# Fitting a nanobody to the helices of a transcriptional regulator

A tyrosine sits on a helix of our target, a transcriptional regulator, offering a ring to lean against and a hydroxyl for hydrogen bonding. Around it lies a mix of charged and hydrophobic side chains. What should a 125-residue nanobody bring to such a surface?

The target sequence: MELDKFKTMMNVRERMTYFLRFQRMAGSENQVTIDEEAWELVLPDQWNLSGEHEKAIREGLEIFAHDINKIENKRARKYFIIHYCYMRKKTVSECVEMAGTSSTSYHRYKQIAVLNFARIHQNGELEAYK

The starting nanobody: EVQLVESGGGLVQAGGSLRLFCAASGFTFSNYNMAWLRQAPGKRREWVAYIKKDGRTLYADSVRDRFTISRDNAKNTVSLQMNSLKPEDTAIYFCAAVLFFPRNALGHDFFYDHWGQGTQVTVSS

Predicted structure:
Amino acid sequence: MELDKFKTMMNVRERMTYFLRFQRMAGSENQVTIDEEAWELVLPDQWNLSGEHEKAIREGLEIFAHDINKIENKRARKYFIIHYCYMRKKTVSECVEMAGTSSTSYHRYKQIAVLNFARIHQNGELEAYK
Amino acid sequence: EVQLVESGGGLVQAGGSLRLFCAASGFTFSNYNMAWLRQAPGKRREWVAYIKKDGRTLYADSVRDRFTISRDNAKNTVSLQMNSLKPEDTAIYFCAAVLFFPRNALGHDFFYDHWGQGTQVTVSS
Repeated sequence: MELDKFKTMMNVRERMTYFLRFQRMAGSENQVTIDEEAWELVLPDQWNLSGEHEKAIREGLEIFAHDINKIENKRARKYFIIHYCYMRKKTVSECVEMAGTSSTSYHRYKQIAVLNFARIHQNGELEAYK
Repeated sequence: EVQLVESGGGLVQAGGSLRLFCAASGFTFSNYNMAWLRQAPGKRREWVAYIKKDGRTLYADSVRDRFTISRDNAKNTVSLQMNSLKPEDTAIYFCAAVLFFPRNALGHDFFYDHWGQGTQVTVSS
């Protein structure tokens, strides 16, 4: 079976909307933050969640942080985080500028990261095949 | 337009069996996890059975060993085989779909993306 890279990348894009949804649900005291030196997601030291959905929100954010931090190539992980993990929406042009690289290099490494994440996340459930 | 349409509900004697079906359209069914939930008169809606896209299943304790959830990705359907029915199984049964949620979300309506209209199951004593 040959990997369908385009469909796999679309599945990751759709999945990452859940990260942002869970961030919004968690509220300002419970944000996953970004270490912009290591390019890793950082969980809160203490969770201050009091709603009935608390365990589900925490579990969701922990899954994303753990799986994104396992993207092996630091440049690829950086571009993935820039593209998907900031709460303020950015244009692709703004993401390329923030990455500090050419558009070609940005998209190449972002694709590497997206496919790596798809392999890692939930036992590869986002991977699509031709 | 996303649609989930339940069928197969009805009146059945205690000890009997019934099979519910849910037909899905408007989304890529094979990417979604599916659930059955139910709401008895005057009660909160509760989850009954859950099936992941990879086929793994979970059941509420009250229905374990009596109910079987299954899915057919070729036909875009999920079904619930209900055996050994009891009067306390009387409820409106809902089909629901979700692309991703953590396991602790199972009992919380808020996390499901799409819902059917429900089908009535009535178990007489």

Residues are numbered sequentially along each chain, without an antibody numbering scheme. Every structure and outcome here comes from a computer model of the interface rather than a measurement. A script chooses the substitutions, and each candidate is compared with its parent, the best design so far. The starting nanobody cannot be placed on the target with confidence.

## p.Lys53Arg/p.Phe100Asp/p.Pro102Glu/p.Phe110Met

Does this candidate bind better or worse than the parent?

Prediction: worse; modelled binding drops.

Position 53, in the nanobody's CDR2 loop, stays positive, while its CDR3 loop loses two aromatic rings and gains two acids. Neither design has a reliable pose, so contacts cannot explain the drop.

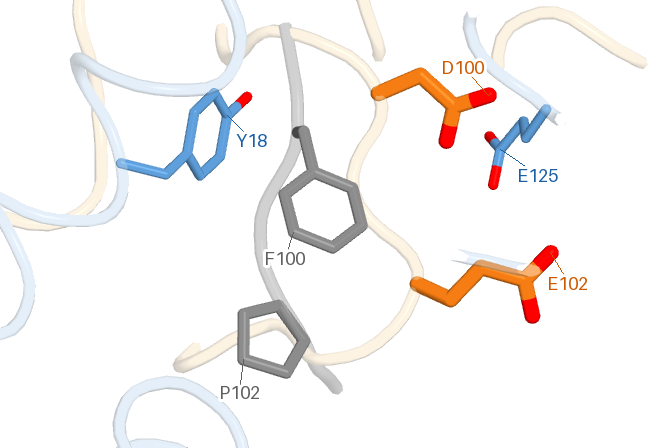
The p.Phe100Asp/p.Pro102Glu substitutions with target Tyr18 and Glu125, the old binder laid onto the new pose, with old side chains gray, new ones orange and target residues blue. These views use one predicted model apiece and draw its polar contacts as dashes; the text counts only contacts that most of the models share.

## p.Phe100Ser/p.Phe110Asn/p.Phe111Leu/p.Asp113Phe

Do these substitutions give better affinity than the parent has?

Prediction: no, poorer affinity is expected.

Three CDR3 phenylalanines give way to smaller side chains, two of them polar, and a new ring replaces an acid. The binding geometry stays unresolved, and no single substitution can be blamed.

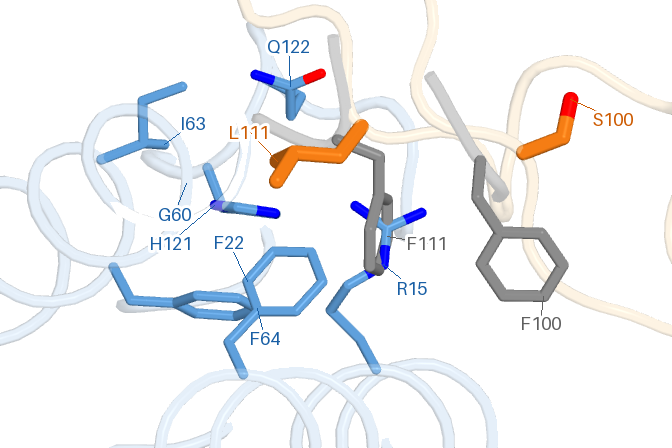
The p.Phe111Leu/p.Phe100Ser substitutions with target Arg15, Phe22 and Phe64, the old binder overlaid on the new pose.

## p.Phe111Trp

Is p.Phe111Trp affinity-enhancing, affinity-reducing or affinity-neutral?

Prediction: affinity-reducing.

This CDR3 position stays aromatic but grows and acquires a hydrogen-bond donor. The larger ring may be harder to accommodate, though there is no dependable pose against which to check that idea.

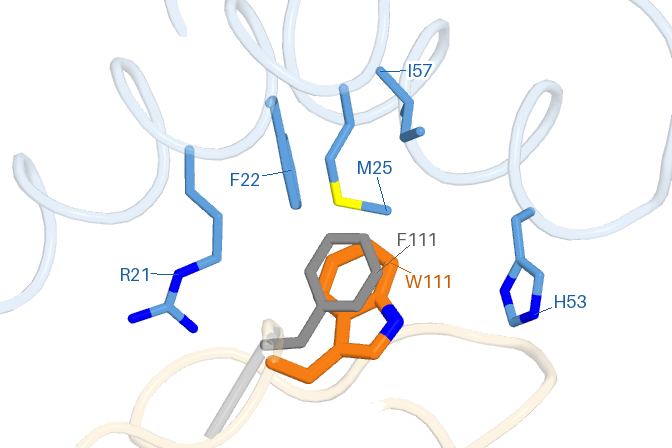
The p.Phe111Trp substitution with target Arg21, Phe22, Met25, His53 and Ile57.

## p.Lys53Asp

Does p.Lys53Asp improve recognition of the target?

Prediction: no, modelled recognition worsens.

A long, positive CDR2 side chain becomes short and negative. That could be unwelcome near acidic target residues, but the nanobody's position is too uncertain to identify any repulsion.

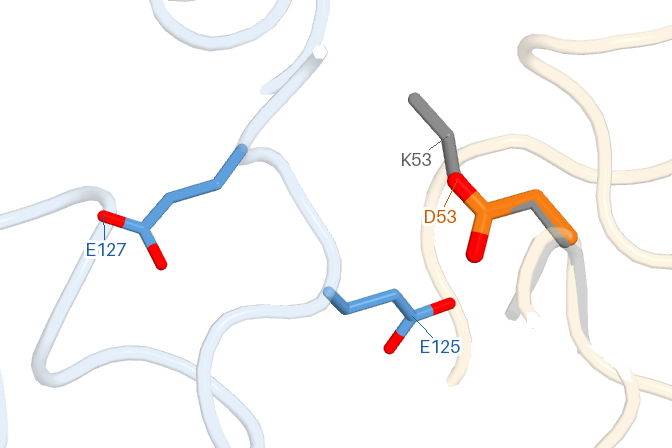
The p.Lys53Asp substitution with target Glu125 and Glu127, the old binder overlaid on the new pose.

## p.Lys52Thr/p.Leu99Ile/p.Asn104Asp/p.Phe111Leu

Is binding lost with this combination?

Prediction: yes, computed binding declines.

CDR2 gives up a positive charge, while CDR3 gains an acid, loses a ring and swaps leucine for its isomer. With the complex still poorly defined, the cause remains open.

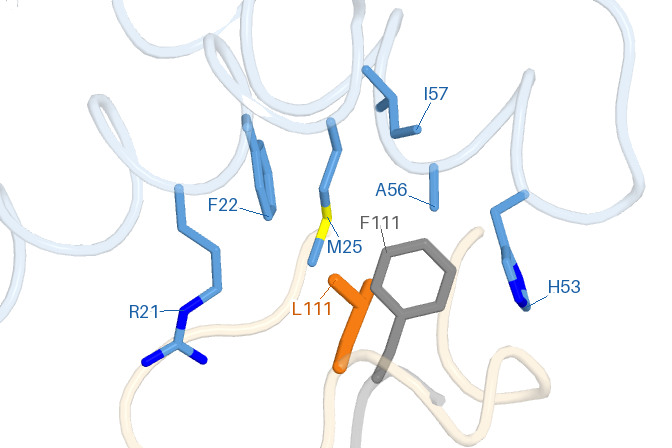
The p.Phe111Leu substitution with target Phe22, Met25, His53 and Ile57.

## p.Thr28Val/p.Lys53Arg/p.Arg103Glu/p.His108Trp

Would these substitutions be worth keeping for binding?

Prediction: no, binding is expected to decline.

CDR1 loses a hydroxyl, CDR2 exchanges one base for another, and CDR3 takes on a charge reversal and a bulkier ring. There are no trustworthy contacts to interpret, and the starting design remains the parent.

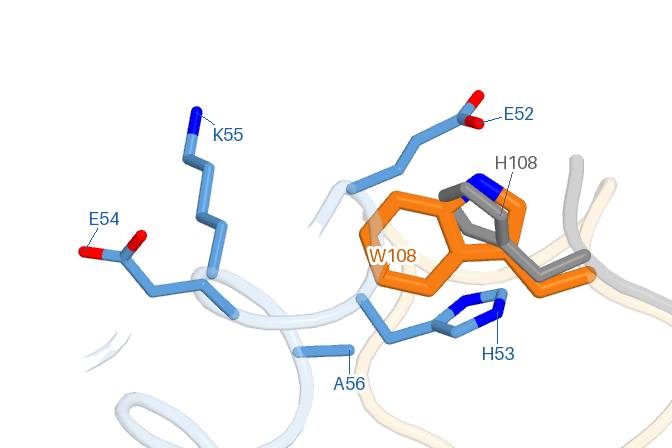
The p.His108Trp substitution with target Glu52, His53, Lys55 and Ala56.

## p.Pro102Leu

Does the p.Pro102Leu candidate bind better or worse than the parent?

Prediction: better; modelled binding improves.

A credible pose emerges, with Leu102 of CDR3 resting against target Phe22 and Glu59. Leucine suits both an aromatic face and the hydrocarbon stem of a glutamate. Removing proline also frees the backbone, so the gain may reflect loop shape as well as packing. This candidate becomes the parent.

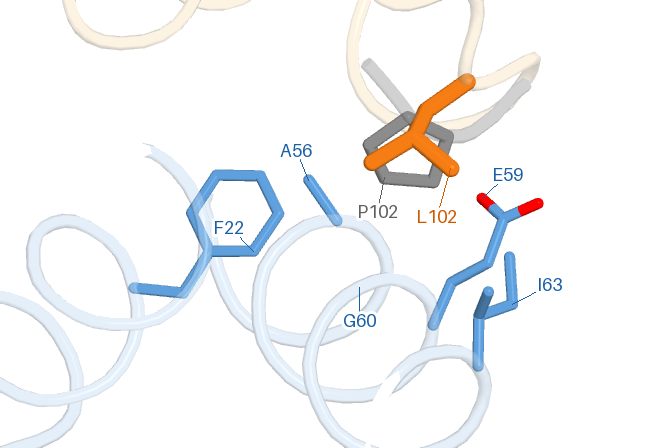
The p.Pro102Leu substitution with target Phe22, Ala56, Glu59, Gly60 and Ile63.

## p.Phe100Tyr/p.Leu102Asn/p.Tyr112Asp/p.Asp113Trp

Does this set give better affinity than the new parent has?

Prediction: no, far poorer affinity is expected.

In the parent's CDR3, Phe100 nestles among target Arg15, Tyr18, Phe64, His121 and Gln122. Binder Asp113 hydrogen-bonds to target Tyr18 and forms a salt bridge with Arg21, which binder Tyr112 only grazes. The candidate removes that acid, makes positions 100 and 102 more polar, and no longer has a reliable pose. Any of these changes could contribute.

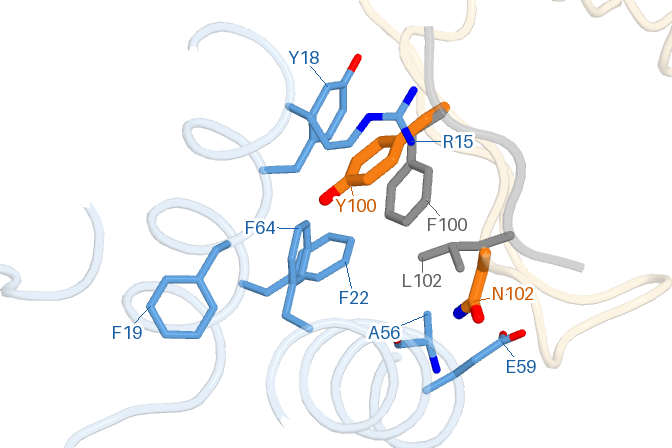
The p.Phe100Tyr/p.Leu102Asn substitutions with target Tyr18, Phe22, Glu59 and Phe64, the candidate overlaid on the parent's pose.

## p.Leu99Arg/p.Leu102Pro/p.Asn104Leu/p.Phe111Leu

Does this combination enhance affinity, reduce it or leave it alone?

Prediction: it reduces affinity.

The parent's Leu99 lies against target Glu14 and Tyr18, its Asn104 hydrogen-bonds to Glu59, and its Phe111 makes a backbone hydrogen bond with Arg21. The candidate cannot be placed confidently. Restoring Pro102 undoes the earlier gain and is a plausible cause, although it is not isolated here.

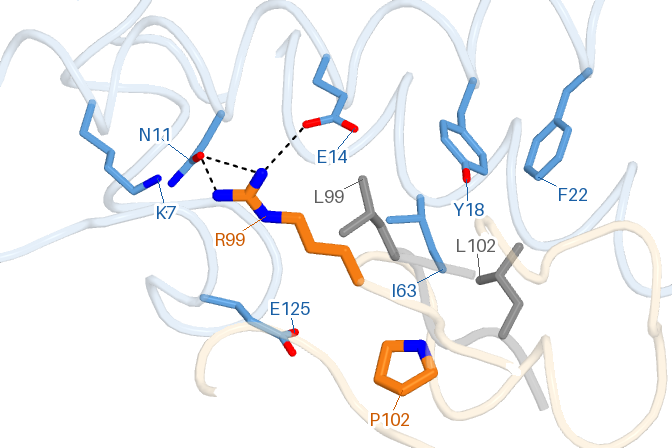
The p.Leu99Arg/p.Leu102Pro substitutions with target Glu14, Tyr18, Phe22 and Ile63.

## p.Phe100Tyr

Does p.Phe100Tyr alone improve recognition?

Prediction: no, modelled recognition worsens sharply.

One added hydroxyl is enough to lose the defined pose. The parent's Phe100 occupies a partly hydrophobic niche that includes target Tyr18 and Phe64. A reasonable inference is that the hydroxyl finds no room at the ring's tip, or no hydrogen-bond partner to make up for leaving water.

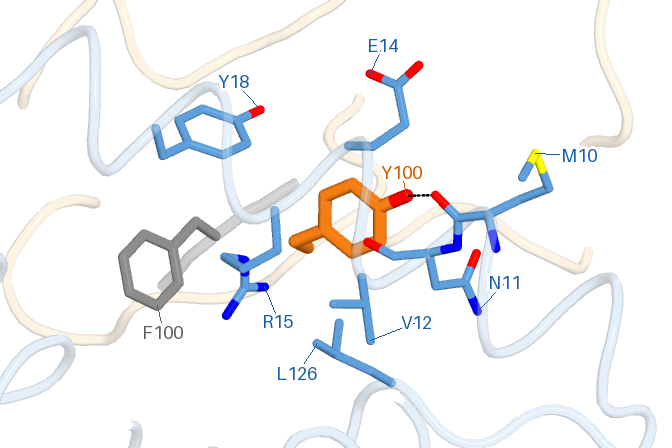
The p.Phe100Tyr substitution with target Asn11, Glu14, Arg15 and Tyr18.

## p.Lys53Arg

Is binding lost with p.Lys53Arg alone?

Prediction: no, computed binding improves.

The parent's Lys53 already touches target Glu125. Arginine keeps that contact and adds a hydrogen bond to the Glu125 backbone, perhaps because its broad, donor-rich tip reaches farther. Elsewhere, binder Phe100 meets target Ile63, Phe111 meets target His53, and Arg103 gains a backbone hydrogen bond with target Glu59, while some other contacts disappear.

This substitution also appeared in two unsuccessful combinations on the starting design, a reminder that a group's result says little about each member. Arg53 now joins Leu102 in the parent.

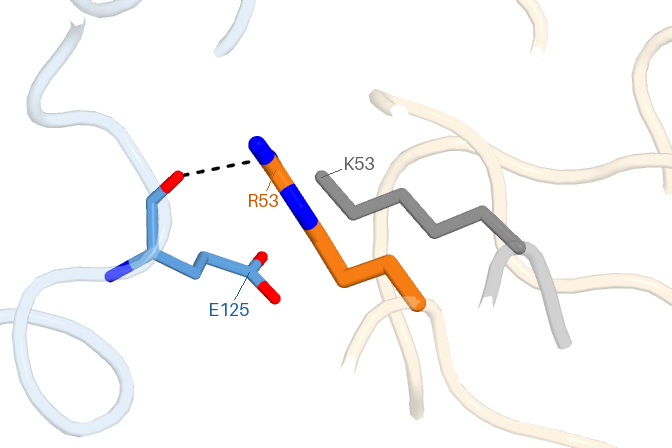
The p.Lys53Arg substitution with target Glu125.

## p.Leu102Pro/p.Arg103Phe/p.Asn104Lys/p.Phe111Leu

Would this set be worth adopting for binding?

Prediction: no, modelled binding falls steeply.

In the parent, CDR3 residues 102 to 104 all engage target Glu59, and Phe111 sits against target Phe22, His53, Ala56 and Ile57. The candidate has no dependable pose. Proline may constrain the loop, the new lysine may be repelled by target Lys55, and leucine may cover less surface than the ring, but these effects cannot be separated.

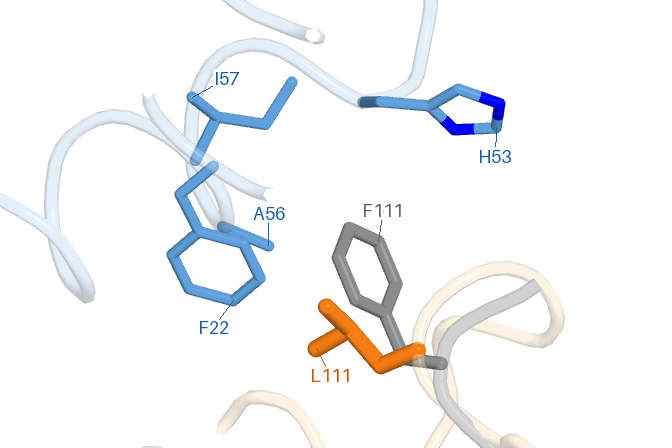
The p.Phe111Leu substitution with target Phe22, His53, Ala56 and Ile57.

## p.Phe101Thr

Does the p.Phe101Thr candidate bind better or worse than the parent?

Prediction: far worse; computed binding drops heavily.

Phe101 in CDR3 only brushes target Gln122, and the smaller, polar threonine makes similarly light contact with Gln122 and Glu125. These local contacts do not explain so large a loss. A wider shift may matter: binder Arg53 loses its packing against target Glu125, Phe100 leaves Ile63, and Arg103 loses its bond to Glu59, though other contacts form.

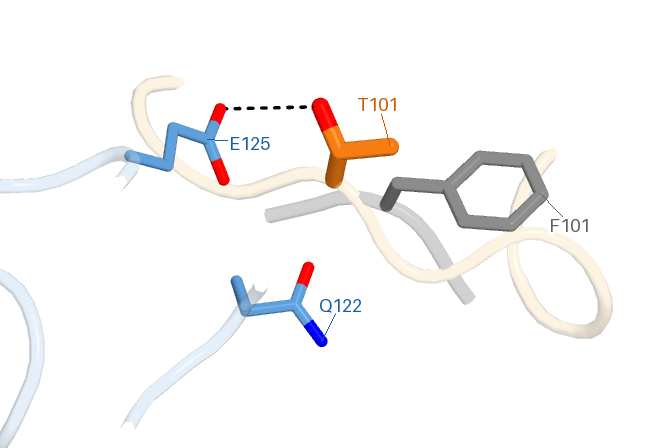
The p.Phe101Thr substitution with target Gln122 and Glu125.

## p.Asn104Phe

Does p.Asn104Phe give better affinity than the parent has?

Prediction: no, much poorer affinity is expected.

Asn104 in CDR3 rests on target Lys55 and Ala56 and makes both side-chain and backbone hydrogen bonds with Glu59. Phenylalanine touches the same residues and retains the backbone bond, but cannot make the side-chain one. In this parent, a bulky, rigid ring may be a poor trade for that bond.

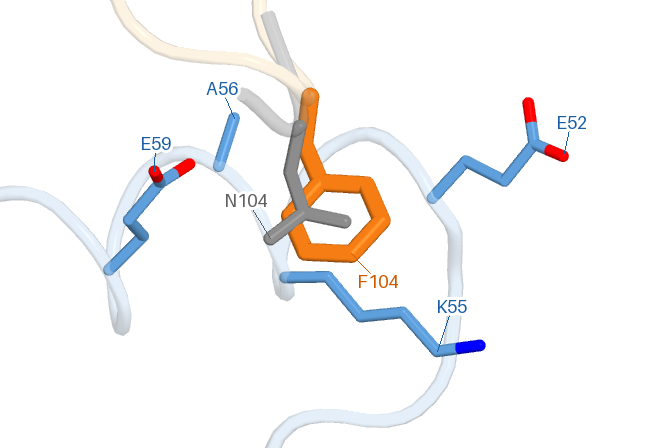
The p.Asn104Phe substitution with target Glu52, Lys55, Ala56 and Glu59.

## p.Arg53Ser/p.Phe100Trp/p.Leu102Pro/p.Asp113Glu

Is this combination affinity-enhancing, affinity-reducing or affinity-neutral?

Prediction: strongly affinity-reducing.

Binder Ser53 loses arginine's hold on target Glu125. Trp100 stays in the niche and adds a backbone hydrogen bond with target Tyr18, but gives up His121 and Gln122. Pro102 still meets target Phe22 and Glu59, while Glu113 keeps the bond to Tyr18 and gains a salt bridge with Arg21. The lost contacts or proline's rigidity may outweigh the additions, so a well-populated interface is no guarantee of improvement.

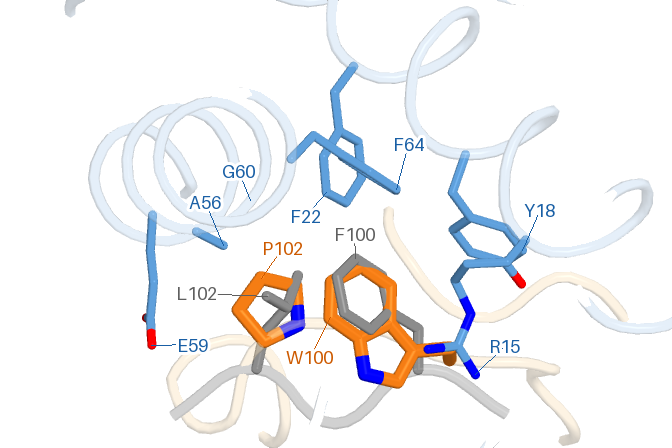
The p.Phe100Trp/p.Leu102Pro substitutions with target Arg15, Tyr18, Phe22, Glu59 and Phe64.

## p.Arg53Thr/p.Leu99Gln/p.Phe101Thr/p.Asn104Ile

Do these substitutions improve recognition of the target?

Prediction: yes, modelled recognition improves.

Binder Thr53 has no lasting target contact, but neighboring Lys52 now forms a salt bridge with target Glu125. Gln99 retains the backbone bond with target Arg15 and trades leucine's contact with Glu14 for packing and a backbone hydrogen bond with Tyr18. Thr101 gains a backbone bond with target Gln122. Ile104 lies against target Lys55, Ala56 and Glu59 without asparagine's hydrogen bonds. Elsewhere, binder His108 bonds to target His53 and Val98 meets Tyr18, while Phe100 and Leu102 shed some packing.

Thr101 was very costly alone, and Arg53 was an improvement, so their effects appear to depend on their neighbors. No single substitution can take the credit, and all four carry forward.

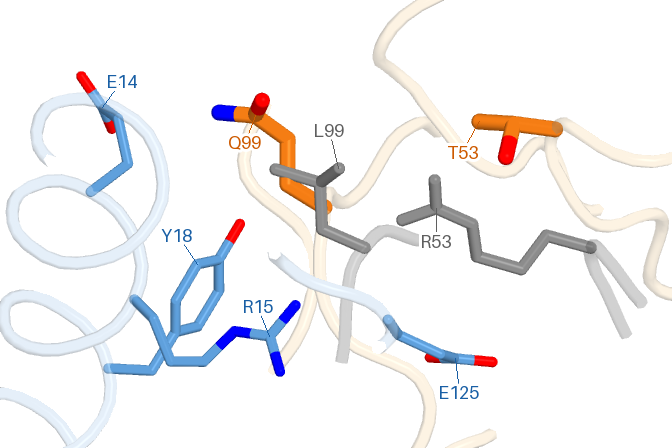
The p.Leu99Gln/p.Arg53Thr substitutions with target Glu14, Arg15, Tyr18 and Glu125.

## p.Phe100His/p.Leu102His/p.Tyr112Phe/p.Asp113Leu

Is binding lost with this set?

Prediction: yes, computed binding declines sharply.

More polar histidines replace the parent's Phe100 and Leu102, both of which lean on target Phe22. Leucine cannot reproduce Asp113's hydrogen bond to target Tyr18 or its salt bridge with Arg21, while Tyr112 had little contact to lose. The pose becomes uncertain, plausibly because hydrophobic and polar anchors are disturbed together. The parent stays.

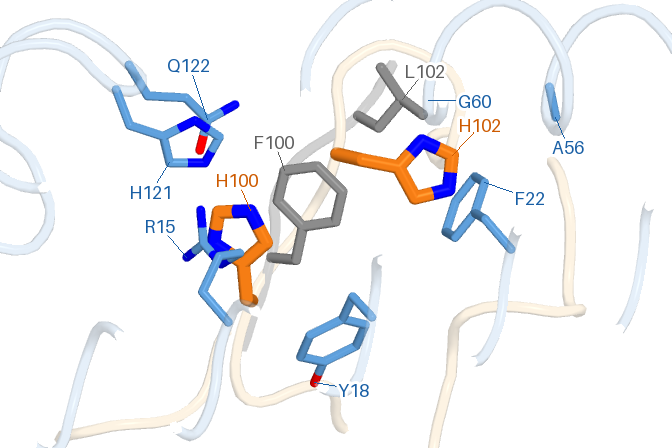
The p.Phe100His/p.Leu102His substitutions with target Arg15, Tyr18, Phe22 and Gln122, the candidate overlaid on the parent's pose.

## What this target wants from a binder

The best design carries p.Lys53Thr/p.Leu99Gln/p.Phe101Thr/p.Pro102Leu/p.Asn104Ile relative to the start. It is predicted to bind far better than the starting nanobody, with moderate confidence in the interface.

Its sequence: EVQLVESGGGLVQAGGSLRLFCAASGFTFSNYNMAWLRQAPGKRREWVAYIKTDGRTLYADSVRDRFTISRDNAKNTVSLQMNSLKPEDTAIYFCAAVQFTLRIALGHDFFYDHWGQGTQVTVSS

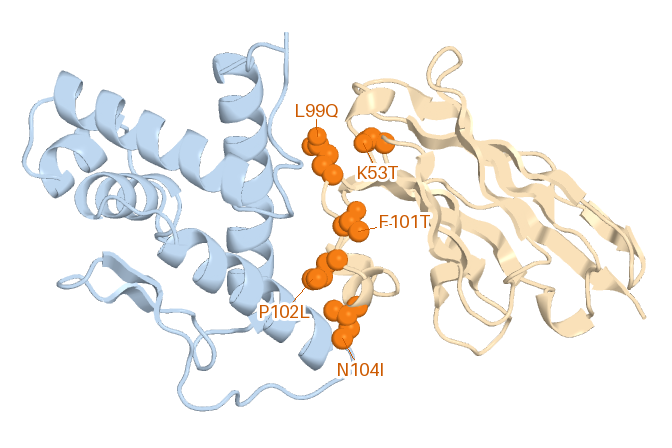
The whole final complex, with the target pale blue, the binder pale orange and side chains that differ from the start as orange spheres.

The predictions favor a CDR3 that puts hydrophobic side chains around target Tyr18 and Phe22. The clearest evidence supports phenylalanine at binder position 100 and leucine at 102, each tested by a single substitution. Binder Phe110 and Phe111 also meet target Phe22, with Phe110 extending to Met25, Ala56 and Ile57. Every candidate altering either ring fares worse, though mostly alongside other changes.

Around this core, the models favor complementary polar groups: an acid at binder position 113 for target Tyr18 and Arg21, His108 for target His53, and positive CDR2 side chains, here Lys52 and Arg56, for target Glu125. These preferences rest more on contacts than on isolated tests. Binder Gln99 and Thr101 contribute backbone hydrogen bonds and Ile104 adds aliphatic packing, but they are supported only as a set with Thr53.

The predictions argue against tyrosine at binder position 100, proline at 102, phenylalanine at 104 and threonine introduced alone at 101. With less structural support, they also disfavor aspartate at 53 and tryptophan at 111. They favor keeping Phe100 and Leu102 in place and judging the surrounding residues together.